Designing a minibinder against a DUF2268 domain-containing protein

The target was a DUF2268 domain-containing protein from Actinomycetes, or possibly one domain of it.

Target sequence: MGTPQLHLPTGSGRYDEDALAEVRAAFTRAVELTTPLIGLSDVDVAAIDAPDETIPGWGCGGYTYGPHSVLLALDPAVRIKPDRLLATLVHEFHHVMRERGPGCGSSLRERIVSEGLAMLFEEEVLGVASEFAHQAVEPEQIALAVAQLDQDPADESRWFFNAAEIPLWFGYTVGYQWARAYAATTSTKASQLVHTPADAITAAAEAR

Starting binder: MKRFEYNYIAPANAKRLLKNKGFSPEEQEELVRVYERLMERDPEKGKEVVRAFFMLQTGSIDPDELRELVKELR

Predicted starting complex, target first:
């Protein structure tokens, strides 16, 4: 069992010592906050100079590539926002630990649930989930998603990013709402739901 | 998680984003029309408009900054 490791993007020369220190501080803080809750270990975080892999204007992007690997993409043109780095890392660390059990999966059900649990974990750890969990969504849109929960692989563009009839970040928001309702009903927190099967989280929505 | 490239936004979502940021219905239609023409005629400029819409949503730019960016890309 190994201590989480950070690998910094020094190769391009586009990050001064202050920027690198901010990334290191956010990583250290994320590890401190999450390890007691989810037993974080044996993970490499590679911070890379990759503006095209970031959320535009947000400055960073996080991607979990299995049970041991997180990619943290940075945009050197956007001033480092410590709270955004922290939220991104906390979010991805939940995914990492879930990959050691049921996995984040590829079906619409699994994608909504894994993202929703990670958003709820941001709230557990940081007191607030990122703006992606707080979008306006309509009951008709939720019903459409429920009808397609078994689609595999999920249509990521439609349900999470930029589909015409579905708002941006829809899956993050709906997943957060479902995870929060489940946690309330079961008196649990996102840190206790890392290995909970996705169909347990969606069951109430499907029963309508 | 899968990587996502911010190279497209559906016109309905662009209008929703603009409405939420206080653009008039007339300006929503005009900005989306400009975006659609750029994607058709010069996709690289169209992608820059997509990034600008996301920057507006995340609060990195304000409405006047969006107007100026789109004006420069026309």
């Amino acid at each position: 069992m190994g201590t989480p490791q950070l690998h910094l993007p020094t190769g391009s020369g586009r990050y001064d010592e202050d920027a690198l220190a901010e990334v290191r501080a956010a990583f250290t803080r994320a590890v401190e906050l999450t390890t007691p809750l989810i037993g974080l270990s044996d993970v490499d975080v590679a911070a890379i100079d990759a503006p095209d892999e970031t959320i535009p204007g947000w400055g960073c992007g996080g991607y979990t590539y299995g049970p041991h690997s997180v990619l943290l993409a940075l945009d050197p043109a956007v001033r480092i926002k410590p709270d955004r780095l922290l939220a991104t890392l906390v979010h991805e660390f939940h995914h990492v630990m879930r990959e050691r059990g049921p996995g984040c999966g590829s079906s619409l059900r699994e994608r909504i649930v894994s993202e929703g649990l990670a958003m709820l974990f941001e709230e557990e750890v940081l007191g607030v989930a990122s703006e992606f969990a707080h979008q306006a969504v309509e009951p008709e849109q939720i019903a459409l998603a429920v009808a397609q929960l078994d689609q595999d692989p999920a249509d990521e563009s439609r349900w999470f990013f930029n589909a015409a009839e579905i708002p941006l970040w829809f899956g993050y928001t709906v997943g957060y709402q479902w995870a929060r309702a489940y946690a309330a009903t079961t008196s649990t927190k996102a840190s206790q739901l890392v290995h909970t099967p996705a169909d347990a989280i969606t069951a109430a929505a499907e029963a309508r | 998680m899968k990587r996502f490239e911010y190279n497209y936004i559906a016109p309905a979502n662009a209008k929703r984003l603009l409405k939420n940021k206080g653009f008039s219905p007339e300006e929503q239609e005009e900005l989306v029309r400009v975006y659609e023409r750029l994607m058709e005629r010069d996709p690289e400029k169209g992608k820059e408009v997509v990034r600008a819409f996301f920057m507006l949503q995340t609060g990195s730019i304000d409405p006047d900054e969006l107007r100026e960016l789109v004006k420069e890309l026309r």

Every structure and binding outcome described here was predicted by computation, not measured.

1. The binder carrying K2P and E5A was predicted to bind more tightly than the starting design. Binder K2 had only grazed target Y63, whereas P2 rested against target E156 and F161. Position 5 made no lasting contact either way. Proline may have stiffened the N-terminal loop, though neither edit was tried alone. This mutant became the template, the best design so far and the base for further edits.

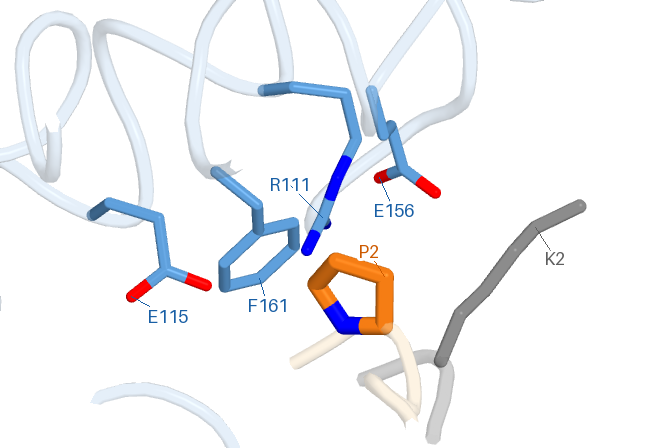
K2P, with the old side chain gray, the new one orange, and target R111, E115, E156 and F161 blue. Here and below, any dashes link polar atoms that lie close in one sampled model; the text counts only contacts that most of the models share.

2. With R3Q and Y6F, predicted binding worsened. In the binder's loop, R3 had formed a salt bridge with target E53 and a hydrogen bond to target Y65; neutral Q3 kept neither. Y6 had lain against target T54, I55, P56 and W169, while F6 only brushed T54.

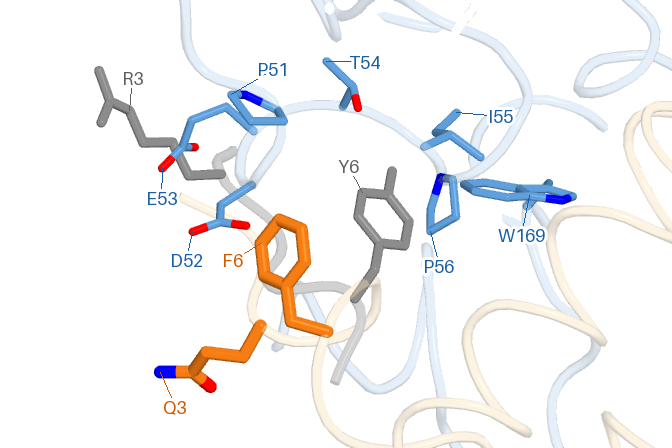
R3Q and Y6F beside target E53, T54, I55, P56 and W169.

3. Predicted affinity after P2W and Y8H was reduced. Bulky W2 reached target Y63, R111, E115 and Y172, and H8 kept the backbone hydrogen bond to target N162. However, binder Q57 lost its hold on target W169, so the local gain may have come at a cost elsewhere.

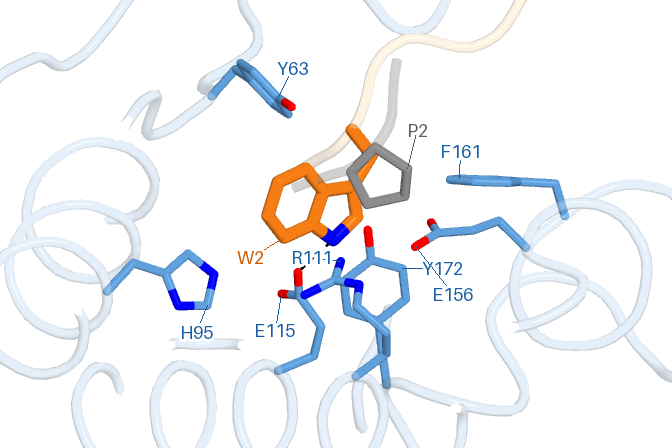
P2W among target Y63, R111, E115, F161 and Y172.

4. Y6F and N13Q produced far looser modelled binding than the template. F6 retained the tyrosine's packing partners. In the binder's first helix, N13 had hydrogen-bonded to the backbone of target A163 and I166, but Q13 merely skimmed that loop. Those lost bonds may explain the result for this pairing.

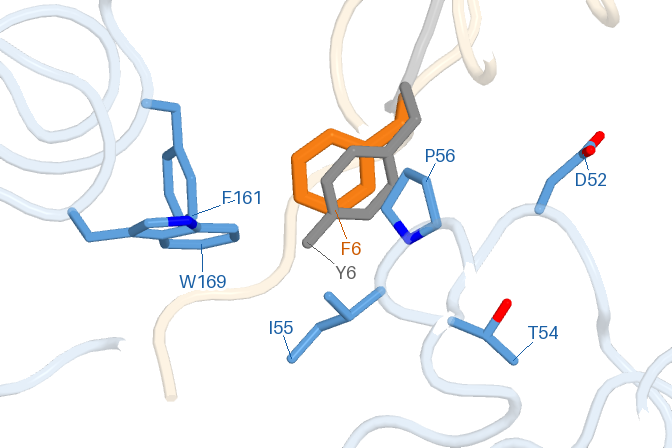
Y6F beside target T54, I55, P56, F161 and W169.

5. The complex with the R3M and A10G mutant was predicted to be far weaker than the template's. M3 gave up the salt bridge to target E53 and lay on target F161. G10 lost the backbone hydrogen bond to target N162, perhaps because glycine made the binder's loop too flexible.

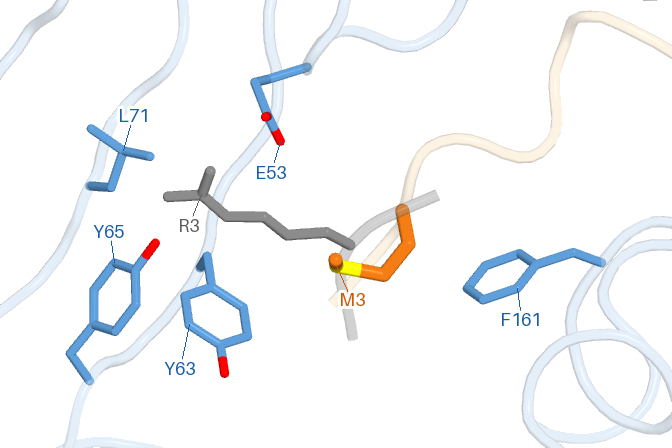
R3M with target E53, Y63, Y65 and F161.

6. For R3D and Y6H, predicted binding held about level, and the template stayed. D3 sat near the like-charged target E53, and H6 made little contact. The binder shifted, however: D3 hydrogen-bonded to target Y63, and M1 met target G62, T88 and F132, which may have offset the losses.

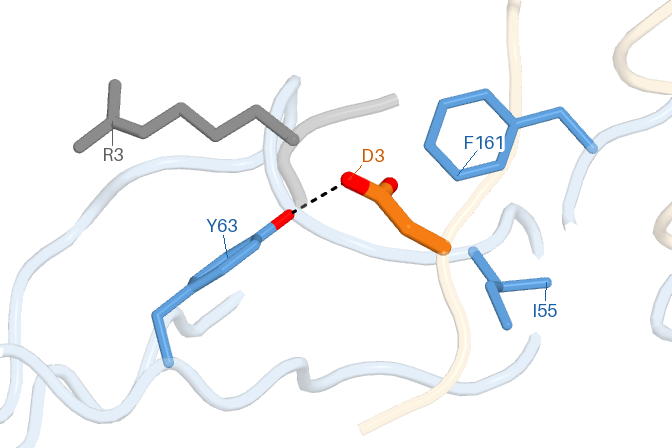
R3D near target I55, Y63 and F161, with the old binder overlaid on the new pose.

7. Computed affinity after Y6F and T58L fell sharply. F6 kept most of its packing. In the binder's third helix, T58 had hydrogen-bonded to the backbone of target P56 and touched target W58. Leucine, with no hydroxyl to offer, lay against target F132 instead. Each edit removed a hydroxyl, and either could have mattered.

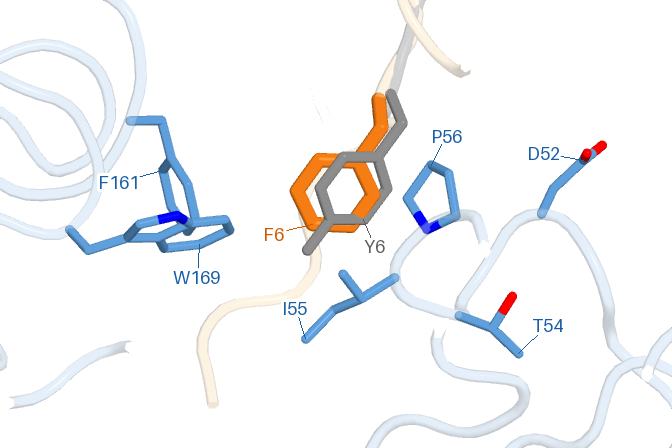
Y6F with target I55, P56, F161 and W169.

8. Compared with the template, R3F and R51V gave much looser predicted binding. F3 still touched target E53 but could not pair with its charge. In the third helix, the shorter V51 scarcely reached target P56, on which R51 had rested.

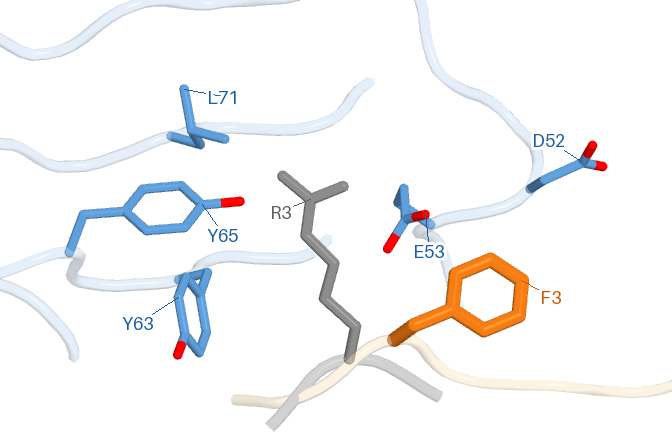
R3F beside target E53, Y63 and Y65.

9. The F4Q and Y8E mutant was expected to bind about as tightly as the template and was not carried forward. Q4 still leaned on target F161, while E8 lost the backbone hydrogen bond to target N162. Neither of these two loop rings appeared essential.

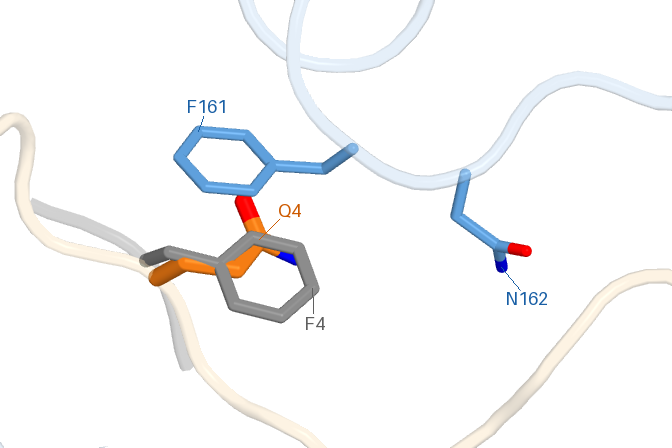
F4Q beside target F161 and N162.

10. With I9E and F54M, predicted binding worsened greatly. No reliable pose emerged, so the new contacts could not be read. Binder I9 had been peripheral, whereas F54 in the third helix had sat against target P56, L168 and W169, a hydrophobic patch that plausibly suits a ring.

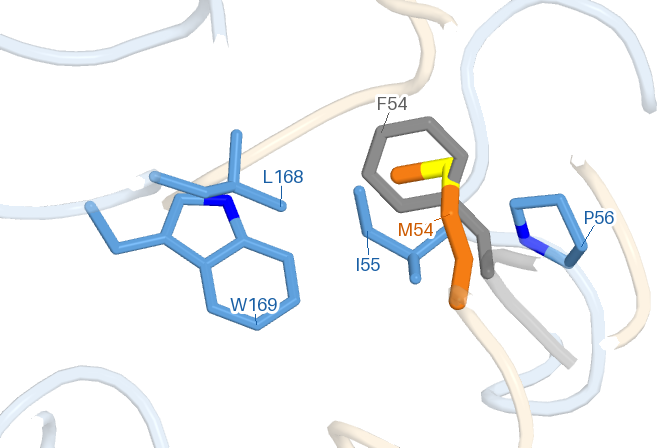
F54M with target I55, P56, L168 and W169.

11. Modelled affinity after A10G and F54D was greatly reduced, and again the binder could not be placed reliably. A carboxylate would be a poor match for the hydrophobic patch, but glycine may also have loosened the binder's loop.

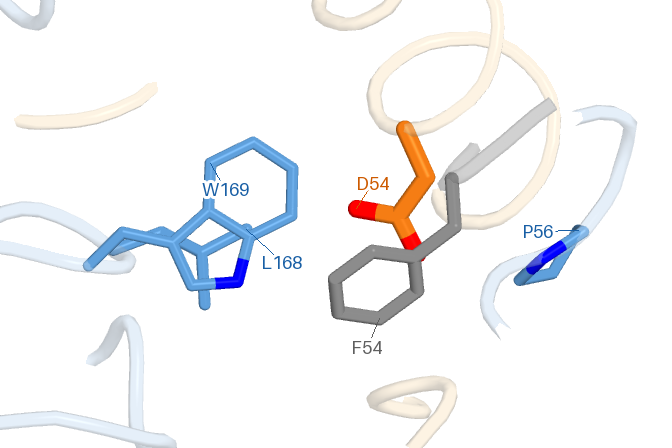
F54D with target P56, L168 and W169.

12. R16K and Q57R produced looser predicted binding than the template. In the first helix, K16 lost the arginine's contact with target P167. In the third, R57 traded a hydrogen bond to target W169 for one to Q135 and a salt bridge with target E131. A new charge pair thus did not guarantee a gain.

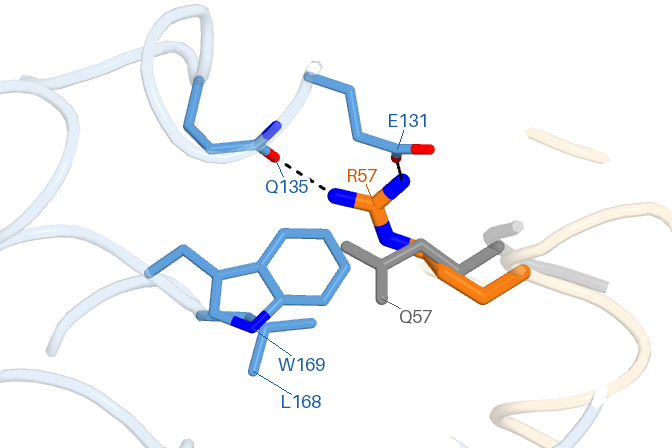
Q57R among target E131, Q135, L168 and W169.

13. The M55T and Q57M mutant was computed to bind about as tightly as the template, which was retained. Binder position 55 moved from target P56 to G57. M57 stayed against target W169 without the glutamine's hydrogen bond, suggesting that this bond was dispensable.

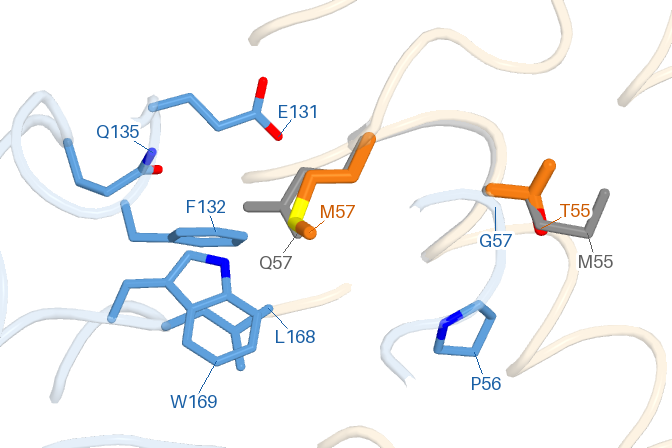
M55T and Q57M near target P56, G57, L168 and W169.

14. For R3H and Y6S, modelled binding worsened. H3 lost the salt bridge to target E53, and little S6 left the target surface around P56 and W169. Binder M1 found new contacts, apparently too little to compensate.

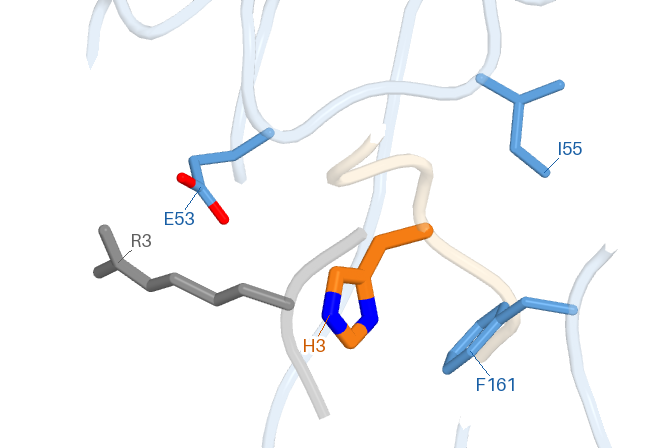
R3H near target E53, I55 and F161, with the old binder overlaid on the new pose.

15. Predicted affinity after M1L and A10L dropped steeply. M1 had rested on target Y172, whereas L1 made only glancing contacts. L10 touched target N162, A163 and A164 but lost its backbone hydrogen bond to N162, perhaps because its bulk displaced the binder's loop.

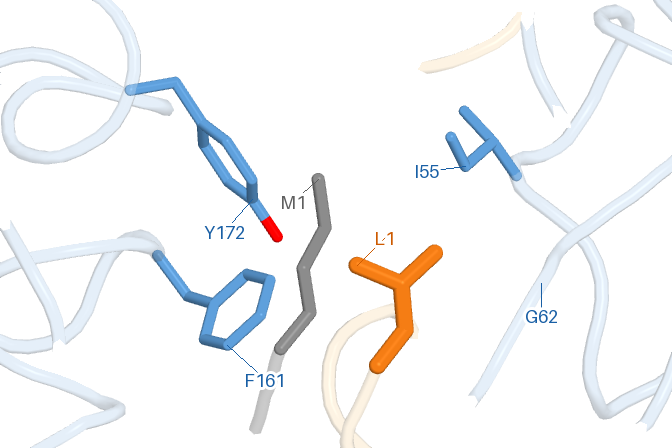
M1L near target G62, F161 and Y172, with the old binder overlaid on the new pose.

16. N13Q and F54Y produced tighter predicted binding, and this mutant became the template. Y54 stayed against target P56 and L168 and added a hydrogen bond to the backbone of target F161. Q13 bonded to the backbone of target F161 and I166. Since N13Q had fared badly alongside Y6F, its value probably depended on the accompanying edit.

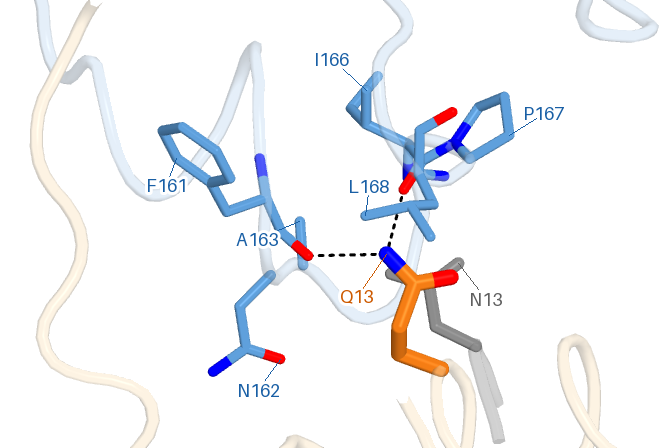
N13Q beside target F161, A163, I166 and L168.

17. The A10D and M55A mutant was predicted to bind more tightly than the template and replaced it. D10 kept the backbone hydrogen bond to target N162 and added packing against target A163 and A164. A55 still touched target P56 despite its smaller size. A closer fit between the loops may have helped, but the edits were not separated.

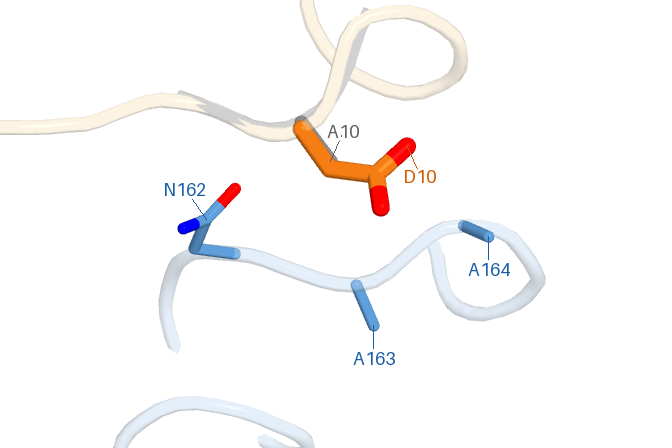
A10D beside target N162, A163 and A164.

18. With F4S and R16L, computed binding worsened greatly. Binder R16 had hydrogen-bonded to the backbone of target A163, A164 and I166, which a leucine side chain cannot do; L16 simply touched A164. S4 lost the ring's contacts with target S157, F161 and N162, its backbone bonding to target E53 instead.

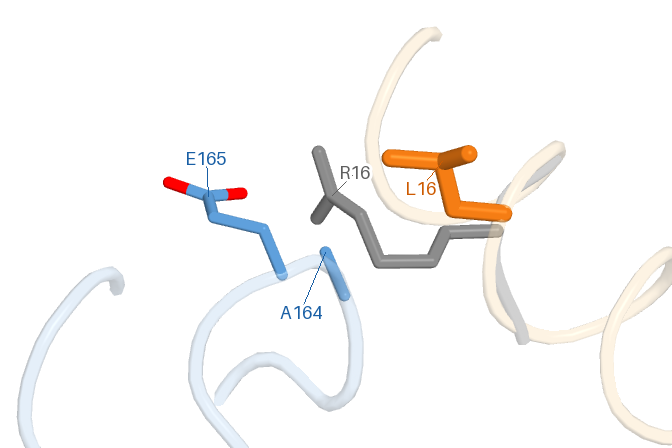
R16L near target A164 and E165, with the old binder overlaid on the new pose.

The best design was mutant 17, which carried K2P, E5A, A10D, N13Q, F54Y and M55A and was predicted to bind far better than the start.

Final binder: MPRFAYNYIDPAQAKRLLKNKGFSPEEQEELVRVYERLMERDPEKGKEVVRAFYALQTGSIDPDELRELVKELR

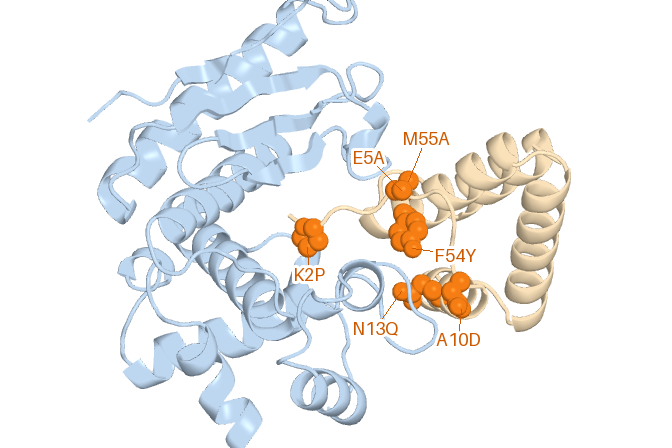
The final complex, with the target pale blue, the binder pale orange and the side chains changed from the start as orange spheres.

Because edits came in pairs, the preferences at single positions remain inferences. In the binder's N-terminal loop, the predictions favored proline at 2 against target E156 and F161, and arginine at 3 paired with target E53. Along the target loop around N162 to I166, they favored aspartate at 10 with its backbone bond intact, and hydrogen-bond donors, Q13 and R16, that reached the target's backbone. In the third helix, they favored an aromatic ring at 54 against target P56 and L168, best as tyrosine alongside Q13, with threonine at 58. Alanine sufficed at 55.

Binder positions 4, 8 and 57 tolerated some change. The predictions disfavored mutants with glycine or leucine at 10, no ring at 54, no arginine at 16, or phenylalanine or serine in place of Y6. Mutants lacking R3 also fell behind, except for one in which the binder shifted and found other contacts.